Substitutions in a nanobody directed at an SCP2 domain-containing protein

The target, an SCP2 domain-containing protein: MLTIEFPDDLISLSLYNVFNSRKDDKKFIKHAKDWNAKIVLHIEPFYPVTVIFEGSNIKFERKEYPEPDMKVKLHINTMLDIANERLNPFFAIEEGLMEIEGLGEDSGKIMRFYNIFVVSMQMIAQDPNVNYYEVNKDTR

The starting binder, a 116-residue nanobody (VHH): QLQLVESGGGLVQAGGSMRLSCAASGTLFAMKMGWHRQAPGKQRELVAKILETKIDYDDSVKGRFTISRDNTKNTVYLQMNSLKVEDTAVYYCAARPVTAKDTIYWGQGTQVTVSS

Here is the predicted structure of the unmutated complex.
């Protein structure tokens, strides 16, 4: 069973809500369970946070761990473009819009990052009411 | 270590079609895939590349060649139509991890010979 600890800072709380919405999702569990890693996520211009995977537990800390297993840095606009599928995440990496450190050739870490972070944000951003209401708002 | 194996090459008459396949020993997830070719006495040159939905072709093959990928089969294809004698070359599959720009994996190559 996957446990996600409730955090006490706003950026981590946003991530908590995103991950908690998927806590019973088999694909999310597949990638988050039995992983042991510290992932620094720095969404500029906000402060960095560290997501800590400890097997079946996920927790958050408002700090940048000095030697993380992975560090991801991107501007909030890039993250929103990826979440709303206006920008492909691998294209963002290739163009330097999303900086990832600590991976090298480890496709396993990037696959876990993609399925845990990217897919989760895309699912929230594409909540069922996006198509109709947003189109009609634009025509106002 | 990702292994790439090309297949589908051979002899074909000018104007004909041929499909090359590149089977990977592992996942193509987060890989920029491509086809290169090397004609006798020439340098290896890019023919086509694909990253997700972004596709680029060399001008000499635009409209005649199509690159595609099937991630469930870990396979990349090159459909070659309207073949010309100047398309004769050894065709190589290449893979580059998005997160490791200095790394490139090559296949052994497959010969394509276009006869007039």
């Amino acid at each position: 069973m996957l446990t996600i600890e409730f955090p006490d800072d706003l950026i981590s709380l946003s991530l908590y809500n995103v991950f908690n919405s998927r806590k019973d999702d088999k694909k999310f569990i597949k990638h988050a369970k039995d992983w042991n890693a510290k992932i620094v996520l720095h969404i500029e211009p906000f402060y960095p946070v560290t997501v800590i995977f400890e097997g079946s537990n996920i927790k958050f800390e408002r700090k940048e761990y000095p030697e993380p297993d992975m560090k991801v840095k991107l501007h909030i606009n890039t993250m929103l473009d990826i979440a709303n599928e206006r920008l492909n995440p691998f294209f963002a990496i290739e163009e330097g819009l999303m900086e990832i450190e600590g991976l090298g050739e480890d496709s396993g870490k990037i696959m876990r990052f993609y399925n845990i972070f990217v897919v989760s944000m895309q699912m929230i951003a594409q909540d069922p009411n996006v198509n109709y209401y947003e189109v009609n708002k634009d025509t106002r | 270590q990702l292994q790439l194996v090309e297949s589908g090459g051979g002899l074909v008459q000018a104007g004909g079609s041929m499909r090359l396949s590149c089977a990977a020993s592992g996942t193509l997830f987060a890989m920029k895939m491509g086809w290169h070719r090397q004609a006798p006495g020439k340098q290896r040159e890019l023919v086509a590349k694909i990253l997700e939905t972004k596709i680029d072709y060399d001008d000499s093959v635009k409209g005649r060649f199509t690159i595609s990928r099937d991630n469930t089969k870990n396979t990349v294809y090159l459909q070659m139509n309207s073949l010309k004698v100047e398309d004769t070359a050894v065709y190589y599959c290449a893979a580059r991890p998005v997160t490791a720009k200095d790394t490139i994996y090559w296949g052994q190559g497959t010969q394509v010979t276009v006869s007039s």

Residues are numbered sequentially along each chain, not by an antibody scheme. The target site combines helical residues (F90, F91, I93, E94, E95, S107, I110 and M111) with loop residues (N88, L103, G104 and E105), so it offers hydrophobic surface alongside acidic side chains. The starting nanobody meets it with all three binding loops, CDR1, CDR2 and CDR3. All structures and binding outcomes described here are computed, and none has been measured.

The first mutant, V98G, removes a CDR3 side chain that rests against target F90 and I93. It ranks far worse than the start, and no reliable bound arrangement emerges. Glycine probably leaves this hydrophobic patch uncovered and may also loosen the loop.

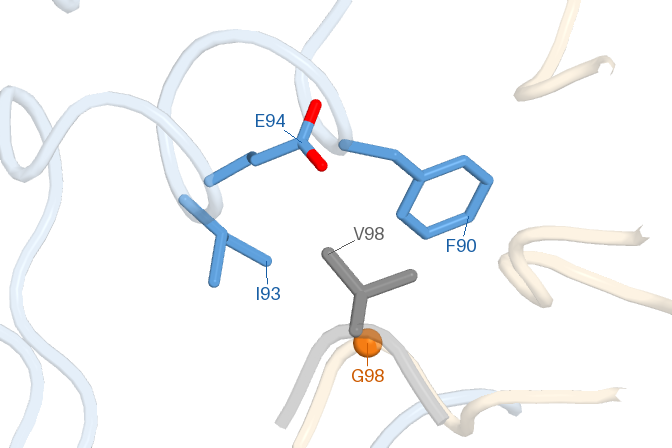
V98G is overlaid on the earlier pose beside target F90, I93 and E94, with the old side chain gray, the new one orange and target residues blue. In every panel, a dashed line is a polar contact in that particular model; some don't hold up in repeat predictions, and the text doesn't count them.

V98P replaces the same valine, and its contact with target F90 and I93, with proline. The predicted loss is large, and the complex cannot be modelled with confidence. Proline is nonpolar but constrains the backbone, which suggests that valine's shape or backbone geometry matters as well as its hydrophobicity.

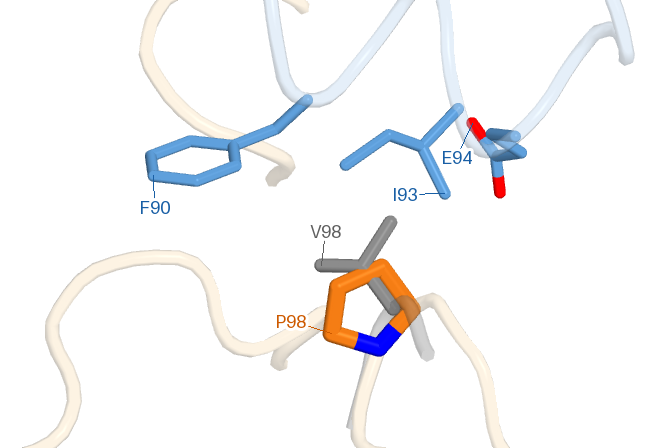
V98P is overlaid on the earlier pose, with target F90, I93 and E94.

Y105H changes a CDR3 tyrosine that hydrogen-bonds to target E105. Computed binding goes up, and this mutant becomes the running best. Histidine keeps the hydrogen bond and also lies against E105. Elsewhere, binder R96 gains a salt bridge with target E94, and binder K101 a hydrogen bond to the backbone of target I93. The smaller ring may let CDR3 settle closer.

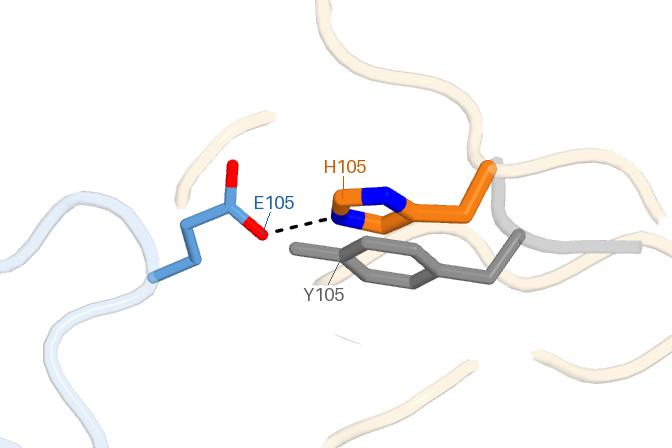
Y105H is shown beside target E105.

K54W+R96N+A100H alters CDR2 and CDR3 together. Binder K54 touches target F91 and pairs with E95, binder R96 pairs with target E94, and binder A100 sits against target G104. The modelled interaction gets much weaker, with no dependable placement of the nanobody. Removing positive charges that face glutamates is a plausible cause, although the substitutions cannot be judged separately.

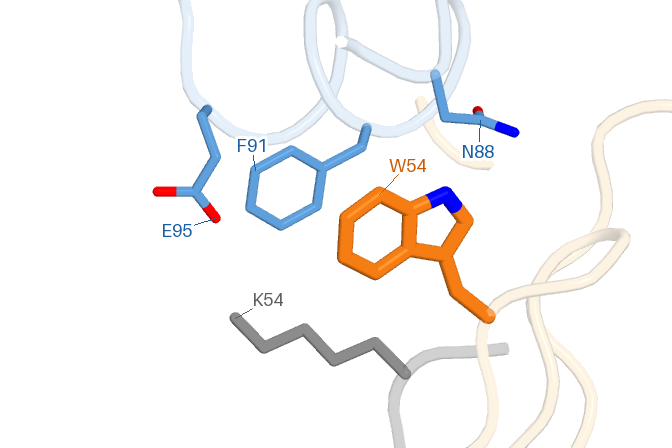
K54W is shown with target N88, F91 and E95.

P97F puts an aromatic ring in place of a CDR3 proline that contacts target E105. The result is a predicted gain, and P97F is carried forward with Y105H. Phenylalanine retains the E105 contact and reaches target I110. The added hydrophobic contact apparently outweighs losses at target E94, where binder K32 no longer packs and binder K101 gives up a hydrogen bond to the backbone.

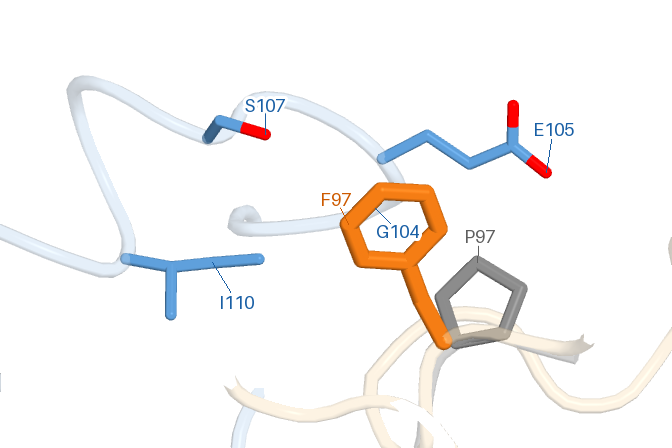
P97F is shown with target G104, E105, S107 and I110.

F97N exchanges that ring, which lies against target E105 and I110, for a small amide. This mutant is expected to be a much weaker binder. Asparagine only grazes target G104, E105 and I110, and new contacts from binder K32 and A100 do not compensate. The position seems to need nonpolar surface.

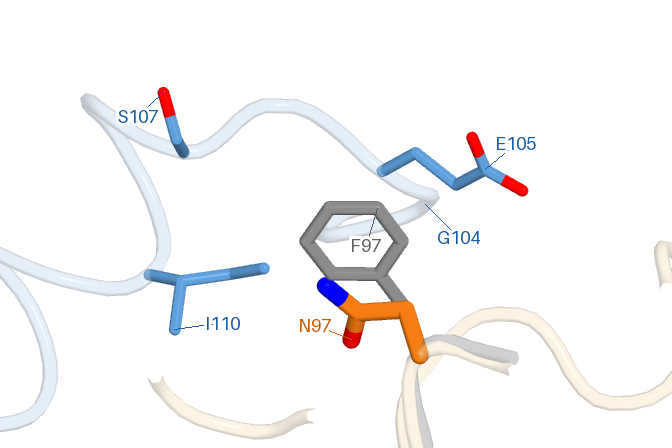
F97N is shown with target G104, E105, S107 and I110.

A30D introduces a carboxylate in CDR1, where alanine touches target F90. Computed binding goes down. Aspartate contacts both F90 and I110, but binder F29 loses target I110 and binder L51 loses target F90. A charge is probably costly against these hydrophobic residues, and its extra bulk may displace its neighbours.

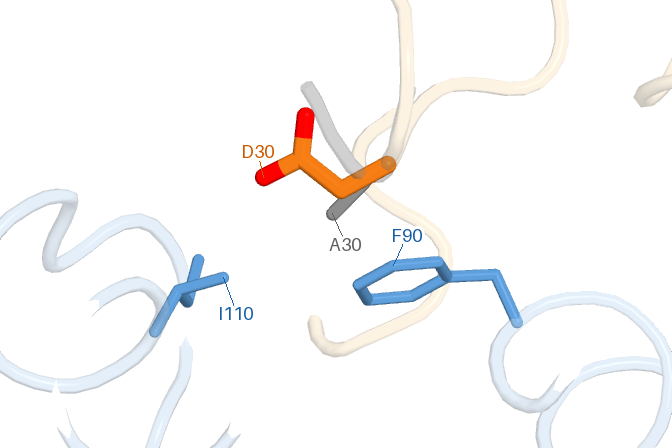
A30D is shown beside target F90 and I110.

In K32R+F97Q+A100N, the residues replaced are a CDR1 lysine paired with target E94, the CDR3 phenylalanine on target E105 and I110, and the alanine on target G104. The mutant ranks far worse. Arginine preserves the salt bridge, but Q97 scarcely reaches the target, N100 has no stable contact, and binder H105 loses its hold on target E105. The resemblance to F97N suggests that losing the ring contributes, though its share is not isolated.

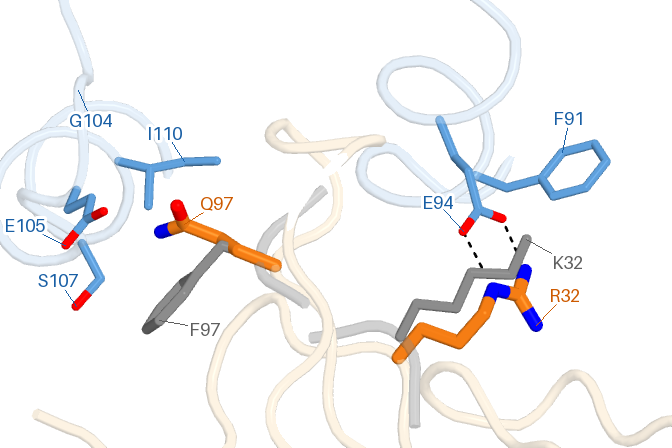
F97Q and K32R are shown with target F91, E94, G104, E105, S107 and I110.

T99R replaces a CDR3 threonine that touches target L103 and hydrogen-bonds to the backbone of G104. A large predicted loss follows, and the binding geometry becomes uncertain. Arginine is probably too long for a position so close to the target backbone.

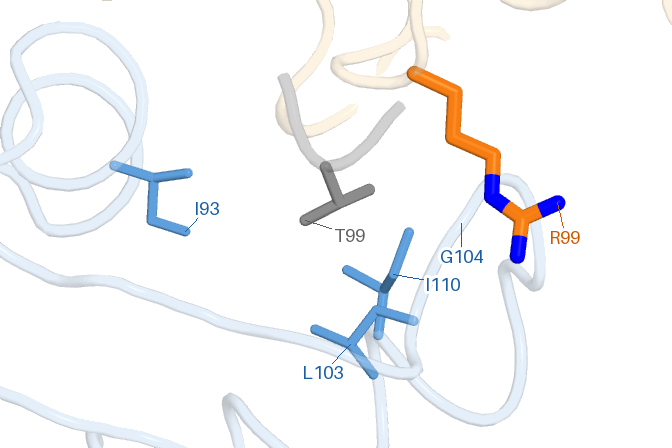
T99R is overlaid on the earlier pose, with target I93, L103, G104 and I110.

E52T+V98Q+K101F changes a CDR2 glutamate touching target N88, the valine on target F90 and I93, and a CDR3 lysine that here only brushes target I93 and E94. Computed binding drops sharply, leaving no trustworthy complex to inspect. A polar glutamine on the hydrophobic patch could be responsible, in line with the other losses at binder position 98, but either accompanying substitution may contribute.

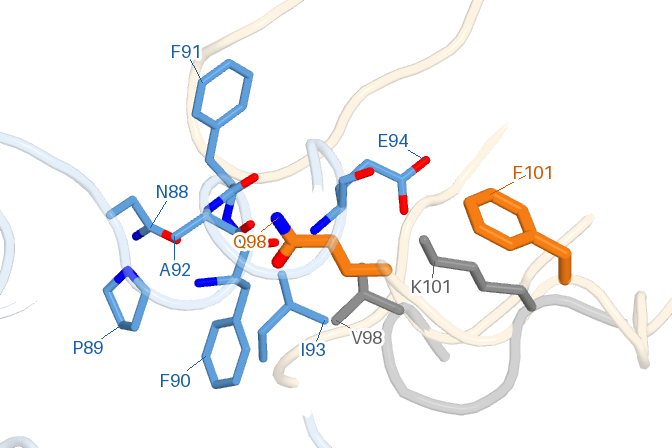
V98Q and K101F are overlaid on the earlier pose, with target residues N88 through E94.

F29W enlarges a CDR1 ring that contacts target F90, I110, M111 and Y114. The modelled interaction is essentially unchanged, and the substitution is not kept. Tryptophan touches the same residues, so there appears to be room for a larger ring but no benefit from it.

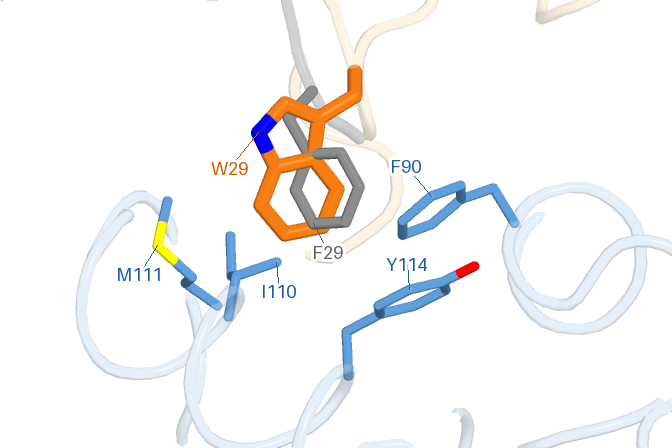
F29W is shown with target F90, I110, M111 and Y114.

F29I+K32V+K54R replaces that same phenylalanine, the CDR1 lysine paired with target E94, and the CDR2 lysine, which in the running best contacts only target F91. The mutant ranks better, and all three substitutions are carried forward. Binder I29 keeps target F90, I110 and M111 but not Y114, while binder V32 hardly meets target E94. Binder R54 lies on target F91 and forms a salt bridge with E95. Binder V98 and K101 now pack against target E94, and K101 hydrogen-bonds to its backbone. Arginine's reach and a closer fit of CDR3 may both help, but no single substitution can take the credit.

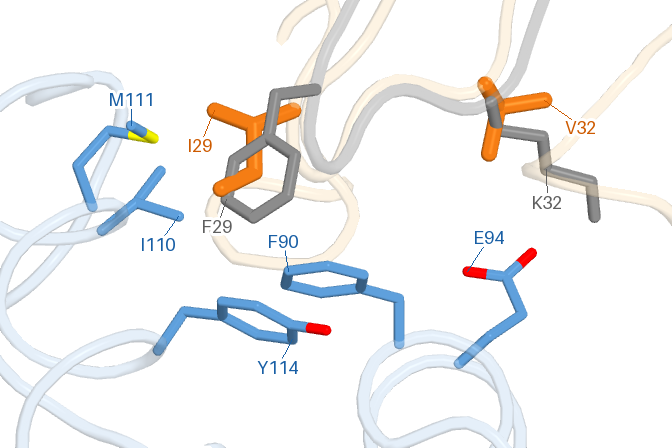
F29I and K32V are shown with target F90, E94, I110, M111 and Y114.

T99V swaps a hydroxyl for a methyl group on the threonine that now touches target I93 and L103 and bonds to the G104 backbone. The modelled interaction becomes far weaker. Valine contacts those residues without the hydrogen bond, while binder I29 loses target I110 and binder V98 loses target F90 and E94. Because the two side chains are nearly the same shape, the hydroxyl probably anchors the loop.

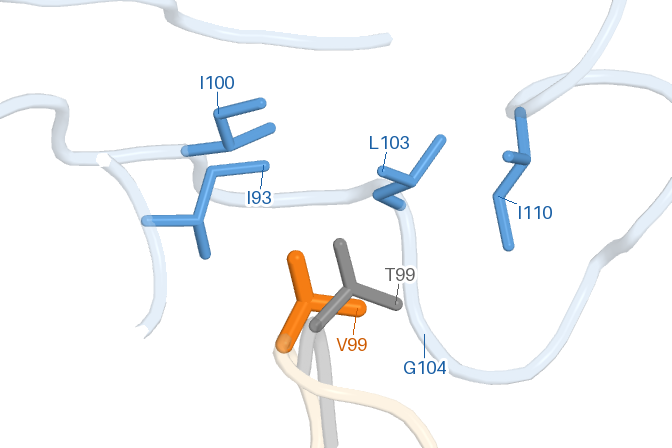
T99V is shown with target I93, I100, L103, G104 and I110.

I29F+A30G+K101P alters the isoleucine on target F90, I110 and M111, the alanine on target F90 and I110, and the lysine bonded to the target backbone at I93 and E94. It ranks about level with the running best, which stays in place. Binder F29 regains target Y114, G30 makes only glancing contact with target F90, and P101 has no lasting contact. Either the lost interactions matter little or the changes offset one another.

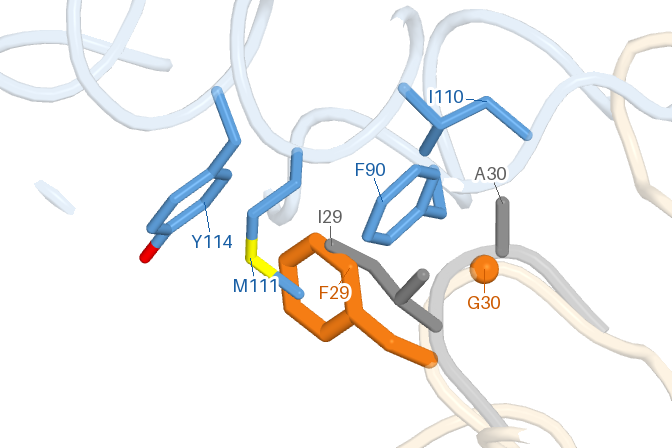
I29F and A30G are shown with target F90, I110, M111 and Y114.

A30K+K101R+T103A changes the same alanine and lysine, along with a CDR3 threonine at the fringe of target E105. This mutant is expected to bind much more weakly, and its position on the target is unresolved, so contacts cannot explain the result. A long, charged side chain facing target F90 and I110 is one candidate, consistent with A30D.

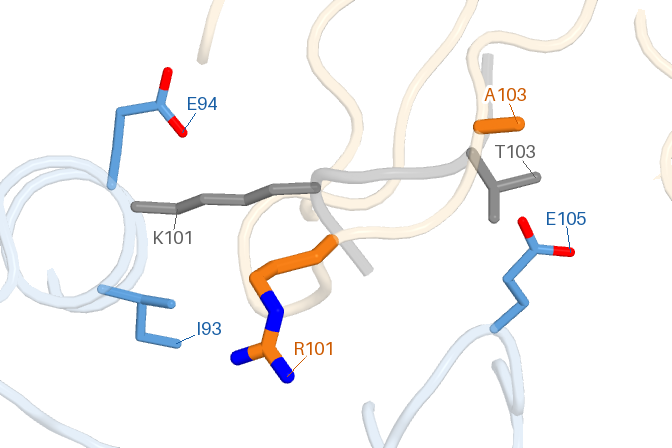
K101R and T103A are overlaid on the earlier pose, with target I93, E94 and E105.

A30L places a larger nonpolar side chain where alanine meets target F90 and I110. The predicted loss is large. Leucine touches both residues, but binder I29 loses its contact with I110. Since aspartate also displaces this neighbour, size is probably a constraint at position 30 regardless of charge.

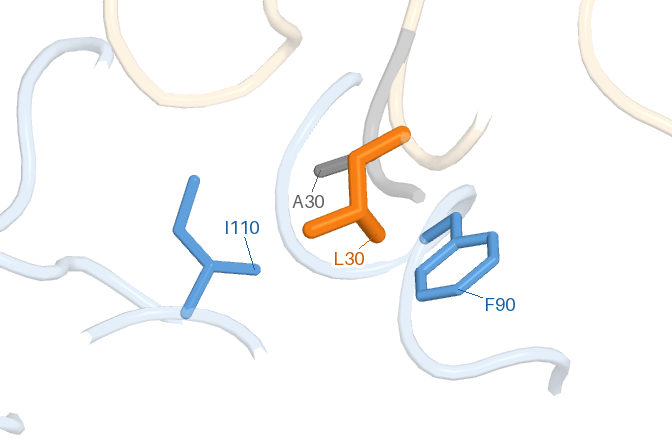
A30L is shown beside target F90 and I110.

T27N+V32E+R54M replaces two CDR1 residues that lightly touch target S107 and E94, respectively, and the arginine on target F91 and E95. Computed binding falls steeply. Binder N27 has no consistent contact, and binder E32 brings a negative charge close to target E94. Binder M54 keeps target F91 but loses the salt bridge, and binder E52 comes away from target F90 and F91. Charge repulsion and the missing ion pair may both contribute.

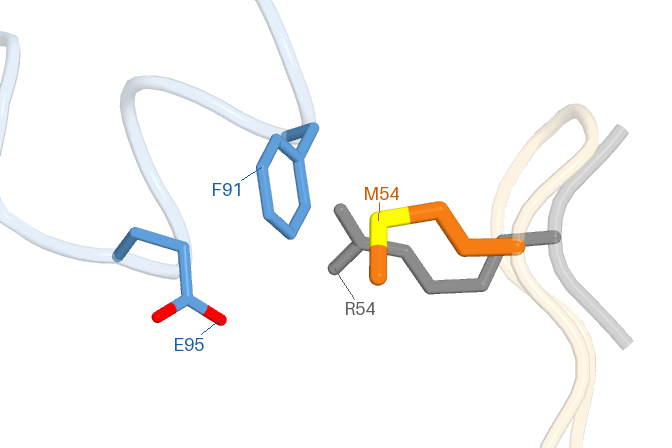
R54M is shown with target F91 and E95.

The best design overall is F29I+K32V+K54R+P97F+Y105H. It ranks far better than the start, and its interface is predicted with confidence.

Its sequence is: QLQLVESGGGLVQAGGSMRLSCAASGTLIAMVMGWHRQAPGKQRELVAKILETRIDYDDSVKGRFTISRDNTKNTVYLQMNSLKVEDTAVYYCAARFVTAKDTIHWGQGTQVTVSS

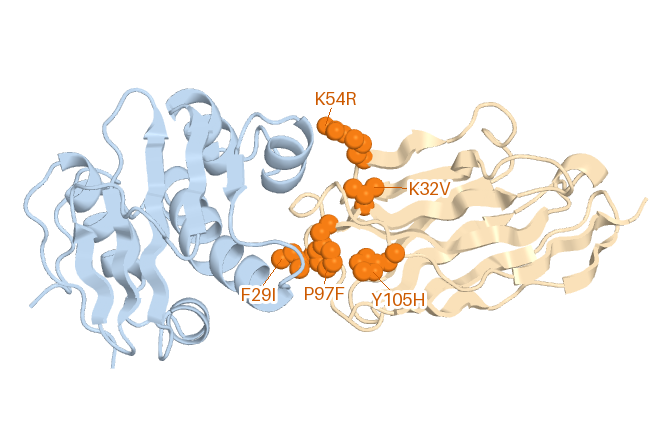
The whole final complex is shown with the target pale blue, the binder pale orange and the side chains that differ from the start as orange spheres.

Against this target, the predictions favor a closely fitted CDR3. The clearest preferences are valine at binder position 98 on target F90 and I93, threonine at 99 with its hydrogen bond to the target G104 backbone, and phenylalanine at 97 across target E105 and I110. Histidine is preferred to tyrosine at binder position 105. In CDR1, position 29 accepts several sizeable hydrophobic side chains against target F90, I110 and M111, whereas position 30 is best kept small.

Around that hydrophobic contact, the predictions favor positive charges facing the glutamates, with binder R54 pairing with target E95 and binder R96 with target E94, although this evidence comes from combined substitutions. The salt bridge from binder position 32 appears dispensable. The predictions disfavor glycine or proline at binder position 98, valine or arginine at 99, polar amides at 97, bulk or charge at 30 and, less certainly, an acidic residue at 32 beside target E94.